The starting design is an antibody Fv directed at a bacterial cupin domain-containing protein, and it sits mainly on the target's loops.

Target sequence: MSASIFTHLDDNHPGPWNPHPAFTGVSLKATLCGADTNNAFSAHLVRIDPGCVIGMHTHETQCELHEVAEGSGQCVLAGEVLDYAPGVSAVMPVGAAHEVRAGKNGLKILAKFVPPLV

Starting design: VH: EVQLVESGGGLVKPGGSLRLSCAASGFTFSDSVMNWVRQAPGKGLEWVGRIKIKRLGYPTDYAAPVKGRFTISRDDSKNTLYLQMNSLKSEDTAVYYCTTSIDSFYIPDALYYWGQGTLVTVSS VL: QSVLTQPPSVSGAPGQRVTISCTGSSSSSISRFLVYWYQQLPGTAPKLIIYGNSARASGVPDRFSASKSGPSASLAITGLQAEDEADYYCQSLDDSGTLRRVFGTGTKVTVL

A model of the two together, with the target as the first chain:
Amino acid sequence: MSASIFTHLDDNHPGPWNPHPAFTGVSLKATLCGADTNNAFSAHLVRIDPGCVIGMHTHETQCELHEVAEGSGQCVLAGEVLDYAPGVSAVMPVGAAHEVRAGKNGLKILAKFVPPLV
Amino acid sequence: EVQLVESGGGLVKPGGSLRLSCAASGFTFSDSVMNWVRQAPGKGLEWVGRIKIKRLGYPTDYAAPVKGRFTISRDDSKNTLYLQMNSLKSEDTAVYYCTTSIDSFYIPDALYYWGQGTLVTVSS
Amino acid sequence: QSVLTQPPSVSGAPGQRVTISCTGSSSSSISRFLVYWYQQLPGTAPKLIIYGNSARASGVPDRFSASKSGPSASLAITGLQAEDEADYYCQSLDDSGTLRRVFGTGTKVTVL
Repeated sequence: MSASIFTHLDDNHPGPWNPHPAFTGVSLKATLCGADTNNAFSAHLVRIDPGCVIGMHTHETQCELHEVAEGSGQCVLAGEVLDYAPGVSAVMPVGAAHEVRAGKNGLKILAKFVPPLV
Repeated sequence: EVQLVESGGGLVKPGGSLRLSCAASGFTFSDSVMNWVRQAPGKGLEWVGRIKIKRLGYPTDYAAPVKGRFTISRDDSKNTLYLQMNSLKSEDTAVYYCTTSIDSFYIPDALYYWGQGTLVTVSS
Repeated sequence: QSVLTQPPSVSGAPGQRVTISCTGSSSSSISRFLVYWYQQLPGTAPKLIIYGNSARASGVPDRFSASKSGPSASLAITGLQAEDEADYYCQSLDDSGTLRRVFGTGTKVTVL
């Protein structure tokens, strides 16, 4: 087996969008798993349809980086509301409760998890 | 297959101490956040506390009624979770379960695997 | 400490539908956090049946469903069967201090 030297980590990444098992209007595409990164991190595309929400949750063992690629919305983190727009980045610390709400144009987020989620 | 097996329950007098163990197999114990949940006879479930993983420094959190009296620890080399219970009271009488989650999906907080429980009776 | 309130019991005949409510206090975790549901058959450990408000755990029949609206969550069992007779608990997070897991008061389902 050989790993690709080049891969698309954006919307051009091959493979299907999978619906999130718990959140309506949320779709996921894993772009890098732990095996691809020597167990350093995993990477994911997250698409949230207009007006849909990734409800308040935590990751008890991972830190998560959000990088907003498209659309608009908000993140609620530690009781504060953070406006999301293209170019905004935010860190979800280990164990920190957070929620992501898409605005009228939806949201697309490039997410990374340290250590890997998958 | 995943297994969680609690042991160490028994009868103890008020003010006494008891140490529970939970032997784990069938998953990567060292990567898993472990919890204790108890259930008094004929009553509902009550979260007791949790211990996280080595990479985070093994942080612990406890429910208010047990804080300062109970200590959660783990030995990753033995795949074993522990609950040290001191200054026991009659209201600590319960079946004690160890439990953990699967962290393979975007919803990591569920308590997916449970042991059979071990009974602790605190009685004079 | 926060309390998730459930009815103490519900009952239904075989084949019928029962619902179980789970309601938080005014500063409740349910409005903000995910809700999970557990089934506890007599003499056994609890078993996860619903996670993330509405997603069924592996092996759980589709006659179990759940939803959340504001401070209230609901578990529904359709096509009620004798083996569904159990205690059911909702669970969420509480951040009125340190983030903690909090369970509902529990509901006994009786199949008539």

All structures and binding effects described here are computed, and none is measured. Numbering runs sequentially along each chain, with binder residues marked heavy or light.

In CDR-H3, heavy Y106 lies among target H20, L28, H44, F113 and L117. Heavy R50 and light R101 form salt bridges with target E60, while heavy D109 hydrogen-bonds to target T58. Light F33 rests on target M56 and A97, and light L34 on target F23.

The first mutant combines heavy Y to F at position 106, light L to P at 34 and light A to N at 55. The prediction is reduced binding. Phenylalanine lacks the hydroxyl for a hydrogen bond to target H44, and proline may distort the loop that meets target F23. The mutant cannot be placed reliably on the target, so both explanations are inferences.

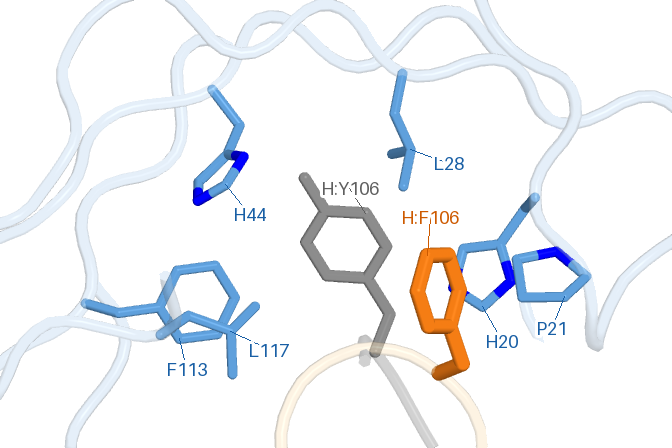
Heavy Y to F at 106, old side chain gray and new orange, with target H20, L28, H44 and F113 in blue. In every panel, a dashed line is a polar contact in that particular model; the discussion ignores those that don't recur across predictions.

Modelling suggests that heavy V to L at position 33, with heavy F to L at 105, greatly loosens binding relative to the baseline, the best design so far. Heavy V33 lies against target E60, and heavy F105 grazes target L117. No dependable pose emerges, though a longer side chain at 33 might crowd the salt bridges.

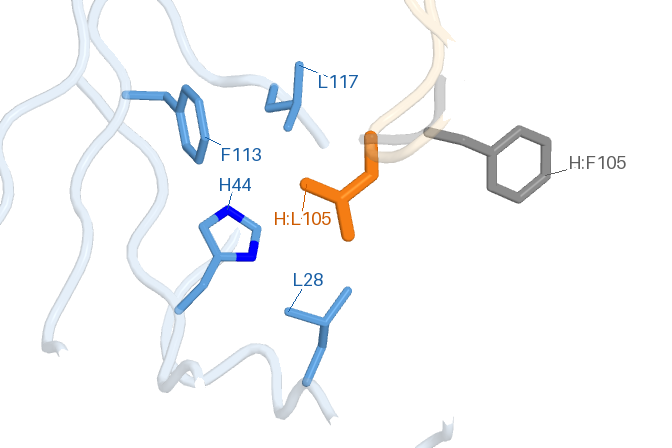
Heavy F to L at 105, with target L28, H44, F113 and L117.

Heavy L to N at position 56, heavy S to I at 104 and light F to V at 33 together seem to hurt predicted binding. The new contacts are uncertain. A polar asparagine facing target V94 and a smaller valine facing target M56 and A97 could each give up nonpolar contact.

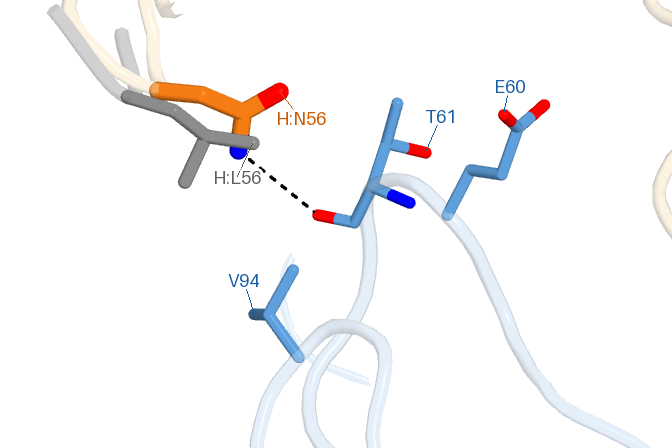
Heavy L to N at 56, with target E60, T61 and V94.

Against the baseline, light L to F at position 34 and light L to E at 93 are predicted to make a much poorer binder. The first leucine meets target F23, and the second only brushes target T58. Excess bulk or a poorly solvated charge could be responsible, but there is no trustworthy pose to check.

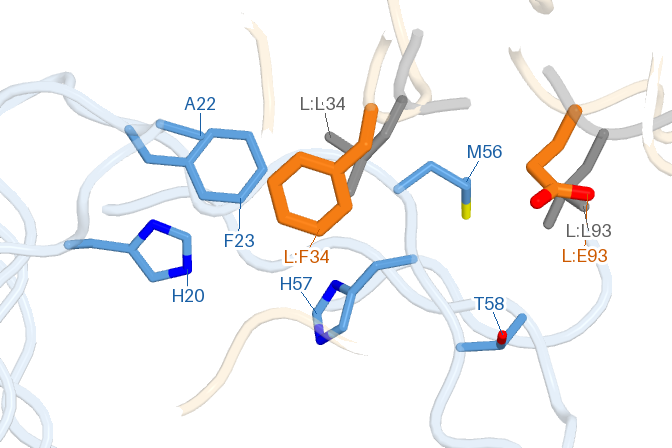
Light L to F at 34 and L to E at 93, with target F23, M56 and T58.

With heavy F to P at position 105, heavy P to L at 108 and light S to K at 54, the modelled association improves greatly. Three marginal contacts become substantial. Heavy P105 lies against target L28 and L117 and makes a backbone hydrogen bond to target H20. Heavy L108 covers target H20 and F23, and light K54 hydrogen-bonds to target T24. Elsewhere, light A55 settles onto target P21 and light F33 leaves target A97. Relocating the proline may shape CDR-H3 to this surface, although no substitution can be credited alone. All three enter the baseline.

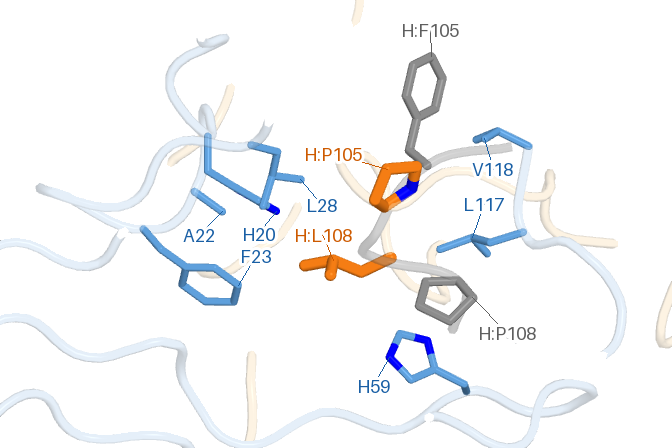
Heavy F to P at 105 and P to L at 108, with target H20, F23, L28 and L117.

The mutant with heavy D to Y at position 103, heavy Y to G at 106 and light L to R at 99 is expected to bind far less avidly than the baseline. Its placement is unresolved. Glycine removes a ring that now contacts target N18, H20, P21 and L28, a plausible cost, while the other two substitutions add bulk where contact was light.

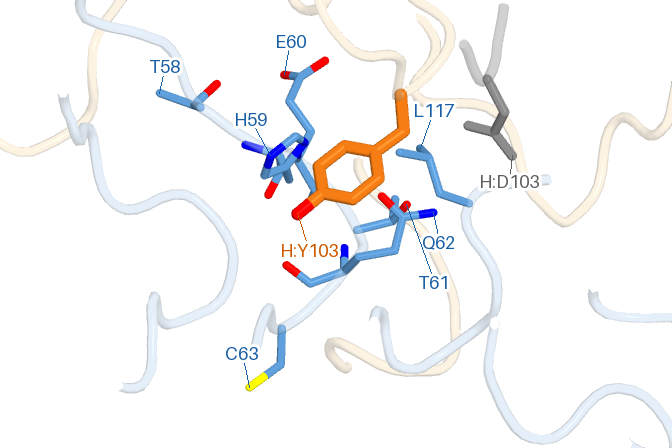
Heavy D to Y at 103, laid onto the earlier pose, with target T61, Q62 and L117.

Next come heavy R to Y at position 50, light F to L at 33 and light L to M at 34. Computed binding falls. Both light residues keep their partners, target M56 and F23, and the methionine also reaches target G55. Heavy Y50 has no stable contact, so the lost salt bridge to target E60 is the likeliest cause.

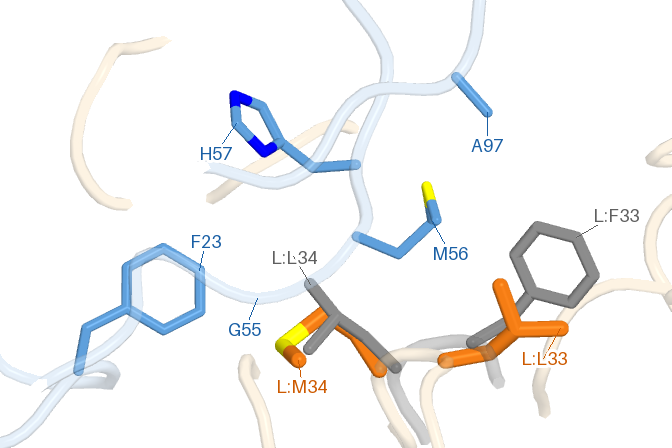
Light L to M at 34 and F to L at 33, with target F23, G55 and M56.

Modelling indicates that heavy R to I at position 50 and heavy L to R at 56 loosen binding considerably. Isoleucine cannot pair with target E60, and arginine brings charge to where leucine met the nonpolar target V94. With no reliable pose, this reading rests on the old contacts.

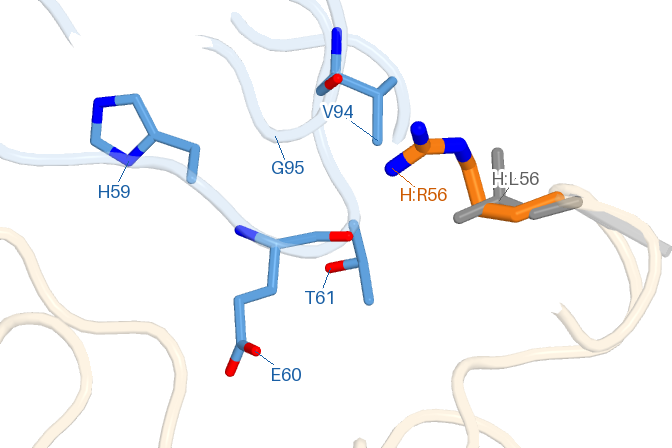
Heavy L to R at 56, laid onto the earlier pose, with target E60, T61 and V94.

Heavy D to N at position 109, with light F to Y at 33, seems to help predicted binding. The aspartate held a negative charge close to target E60. Asparagine keeps the hydrogen bond to target T58, adds one to its backbone and lies against the glutamate, presumably relieving repulsion. Light Y33 stays on target M56, and heavy D103 gains contact with target L117. Their effects are not separated here, and both substitutions are carried forward.

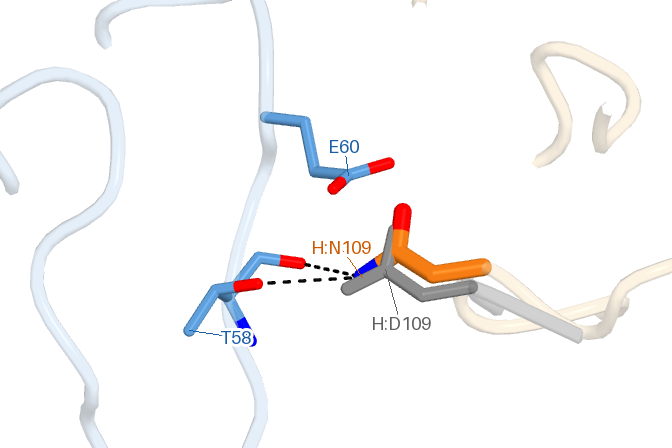
Heavy D to N at 109, with target T58 and E60.

Against this baseline, light Y to W at position 51 and light G to S at 52 are predicted to leave a far poorer binder. Framework position 51 still meets target P21, and its neighbour still skims target A22, so local contacts explain little. Farther off, CDR-H3 gains hydrogen bonds but loses some packing on target H20, L28 and L117.

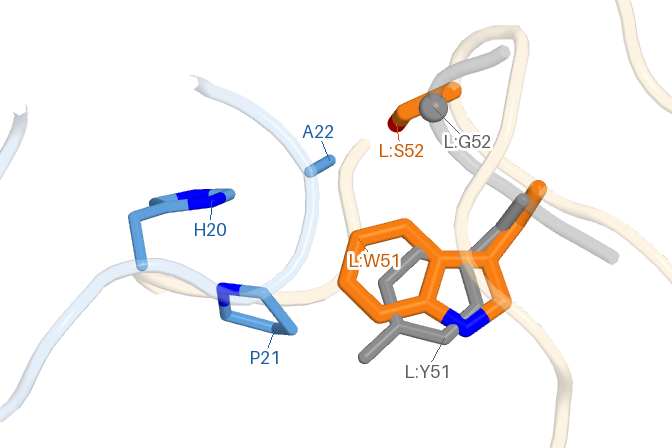
Light Y to W at 51 and G to S at 52, with target H20, P21 and A22.

With light R to S at position 32 and light L to H at 34, the computed association deteriorates sharply. Position 32 remains peripheral. The histidine retains target F23 and adds a hydrogen bond to the backbone of target M56, which may not repay the cost of burying a polar ring. Heavy D103 and P105 also lose target L117 and L28, respectively.

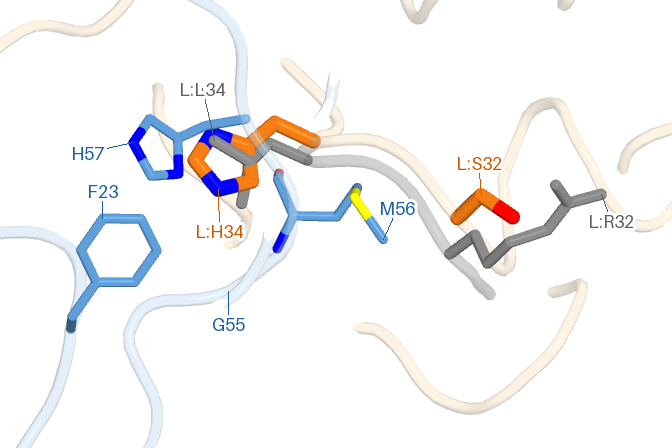
Light L to H at 34 and R to S at 32, with target F23 and M56.

A mutant carrying heavy L to V at position 108, heavy N to H at 109 and light K to G at 54 is expected to bind much less avidly. Histidine preserves the hydrogen bonds to target T58, so the cost probably lies in the shortened side chains. Valine keeps target H57 but misses H20 and F23, and glycine gives up target A22 and T24.

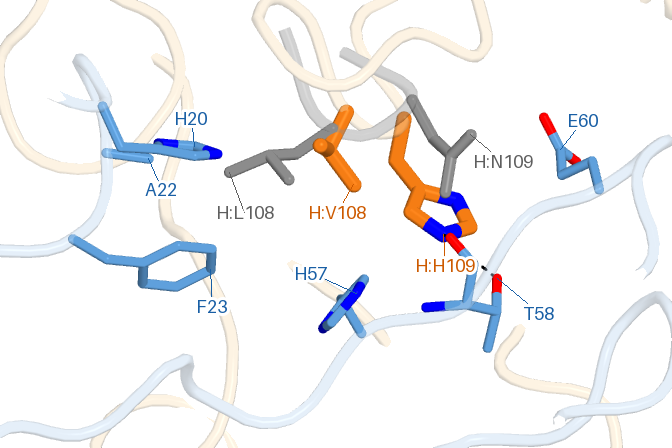
Heavy N to H at 109 and L to V at 108, with target H20, F23, H57 and T58.

For heavy I to R at position 53 and heavy P to N at 105, the prediction is greatly reduced binding. Arginine stays on target T61 and adds a hydrogen bond to its backbone. Asparagine makes a backbone hydrogen bond with target L117, but forfeits proline's bond to target H20 and its packing on target L28, L117 and V118. That loss, and perhaps a more flexible loop, may outweigh the gains.

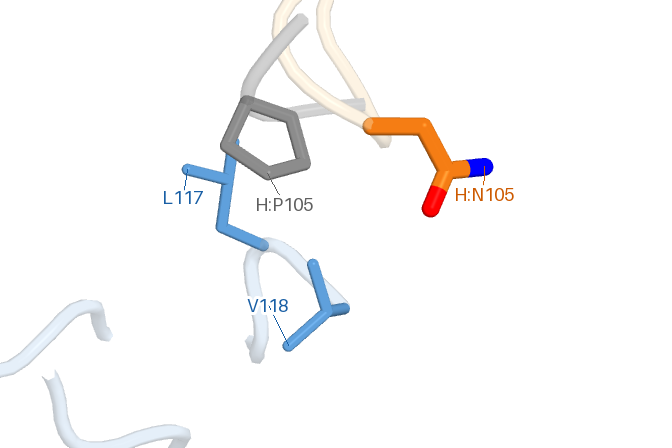
Heavy P to N at 105, the old binder laid onto the new pose, with target L117 and V118.

The modelled complex suggests that heavy L to P at position 108 and heavy N to D at 109, both reversions, loosen binding greatly. Proline retains target H57 but loses H20 and F23. Aspartate keeps both hydrogen bonds to target T58 while returning like charge beside target E60. A salt bridge regained by heavy R50 apparently cannot compensate.

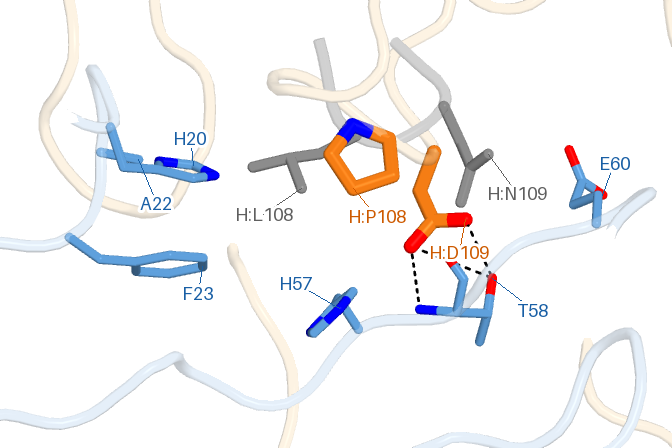
Heavy N to D at 109 and L to P at 108, with target H20, F23, T58 and E60.

Heavy S to P at position 101, with heavy I to V at 102, appears to help predicted binding. Neither original residue has a steady contact, and afterwards only the proline grazes target E60, so the effect may come through loop shape. Heavy R50 pairs with target E60, heavy D103 hydrogen-bonds to target H59, and heavy P105 shifts from target L28 to H44. In exchange, heavy L108 leaves target H20 and heavy N109 loses its bond to the side chain of target T58. Both substitutions join the baseline.

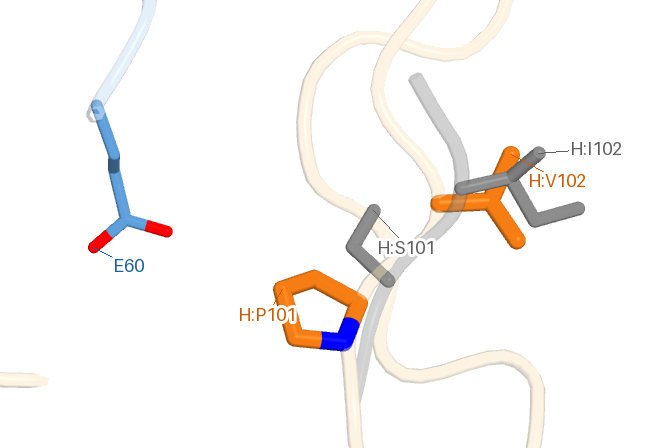
Heavy S to P at 101 and I to V at 102, with target E60.

Against that baseline, heavy R to S at position 50, light R to F at 32 and light K to H at 54 are predicted to give a poorer binder. Serine loses the salt bridge to target E60, a likely cost. Histidine trades the hydrogen bond to target T24 for one to the backbone of target A22, and position 32 still only brushes target M56.

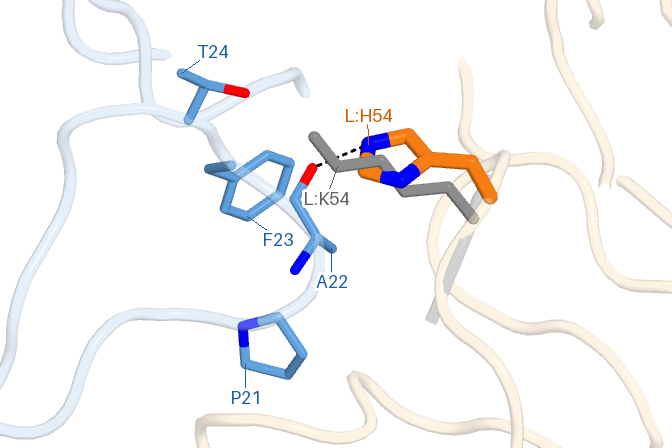
Light K to H at 54, with target P21, A22, F23 and T24.

With heavy P to D at position 105 and light K to S at 54, the modelled association weakens severely. Aspartate keeps the backbone bond to target H20 and meets L28, but loses target H44, L117 and V118, and its charge probably suits this largely nonpolar patch poorly. Serine no longer reaches target T24, and the heavy R50 salt bridge also disappears.

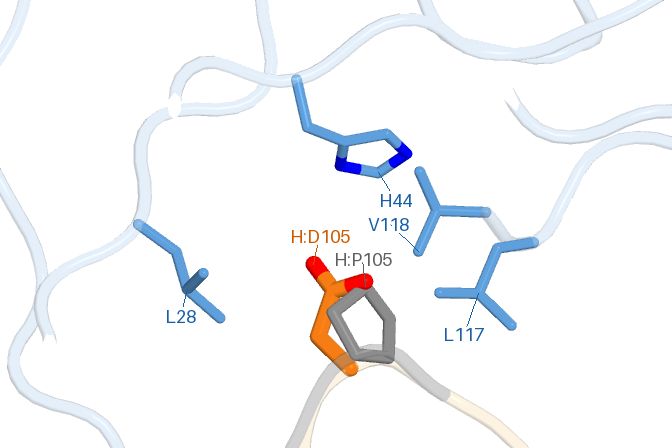
Heavy P to D at 105, with target L28, H44, L117 and V118.

The best design overall carries heavy P101, V102, P105, L108 and N109 with light Y33 and K54. It is predicted to bind far better than the start, through a confidently modelled interface.

Final design: VH: EVQLVESGGGLVKPGGSLRLSCAASGFTFSDSVMNWVRQAPGKGLEWVGRIKIKRLGYPTDYAAPVKGRFTISRDDSKNTLYLQMNSLKSEDTAVYYCTTPVDSPYILNALYYWGQGTLVTVSS VL: QSVLTQPPSVSGAPGQRVTISCTGSSSSSISRYLVYWYQQLPGTAPKLIIYGNKARASGVPDRFSASKSGPSASLAITGLQAEDEADYYCQSLDDSGTLRRVFGTGTKVTVL

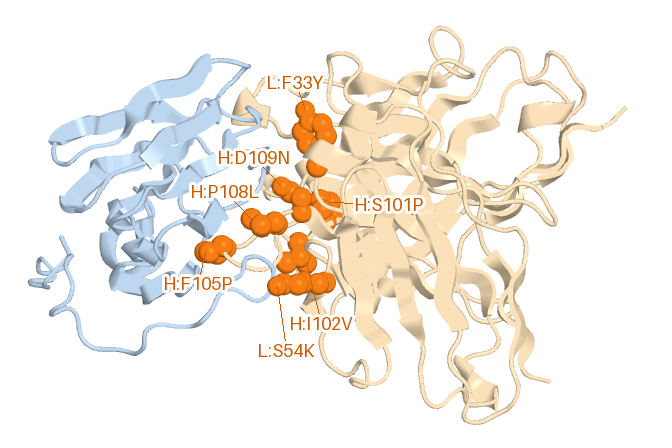
The whole final complex, target pale blue and binder pale orange, with side chains that differ from the start as orange spheres.

The predictions favor a binder whose CDR-H3 fits closely against the target's rings and nonpolar side chains. That means proline at heavy 105 against target H44, L117 and V118, tyrosine at heavy 106 against target H20, P21 and L28, and leucine at heavy 108 reaching target F23 and H57. Heavy P101 and V102 may support this arrangement indirectly. Around target E60, the favored pattern is positive charge, from heavy R50 and the unvaried light R101, with a neutral hydrogen-bonding side chain at heavy 109. The light chain supplies an aromatic ring at 33 for target M56, leucine at 34 for target F23 and a long hydrogen-bond donor at 54 for target T24.

Because the substitutions come in groups, each preference is an inference. Taken together, the predictions argue against removing the arginine at heavy 50, placing an acid at heavy 105 or 109, shortening heavy 106, heavy 108 or light 54, and accepting new hydrogen bonds at the price of established packing.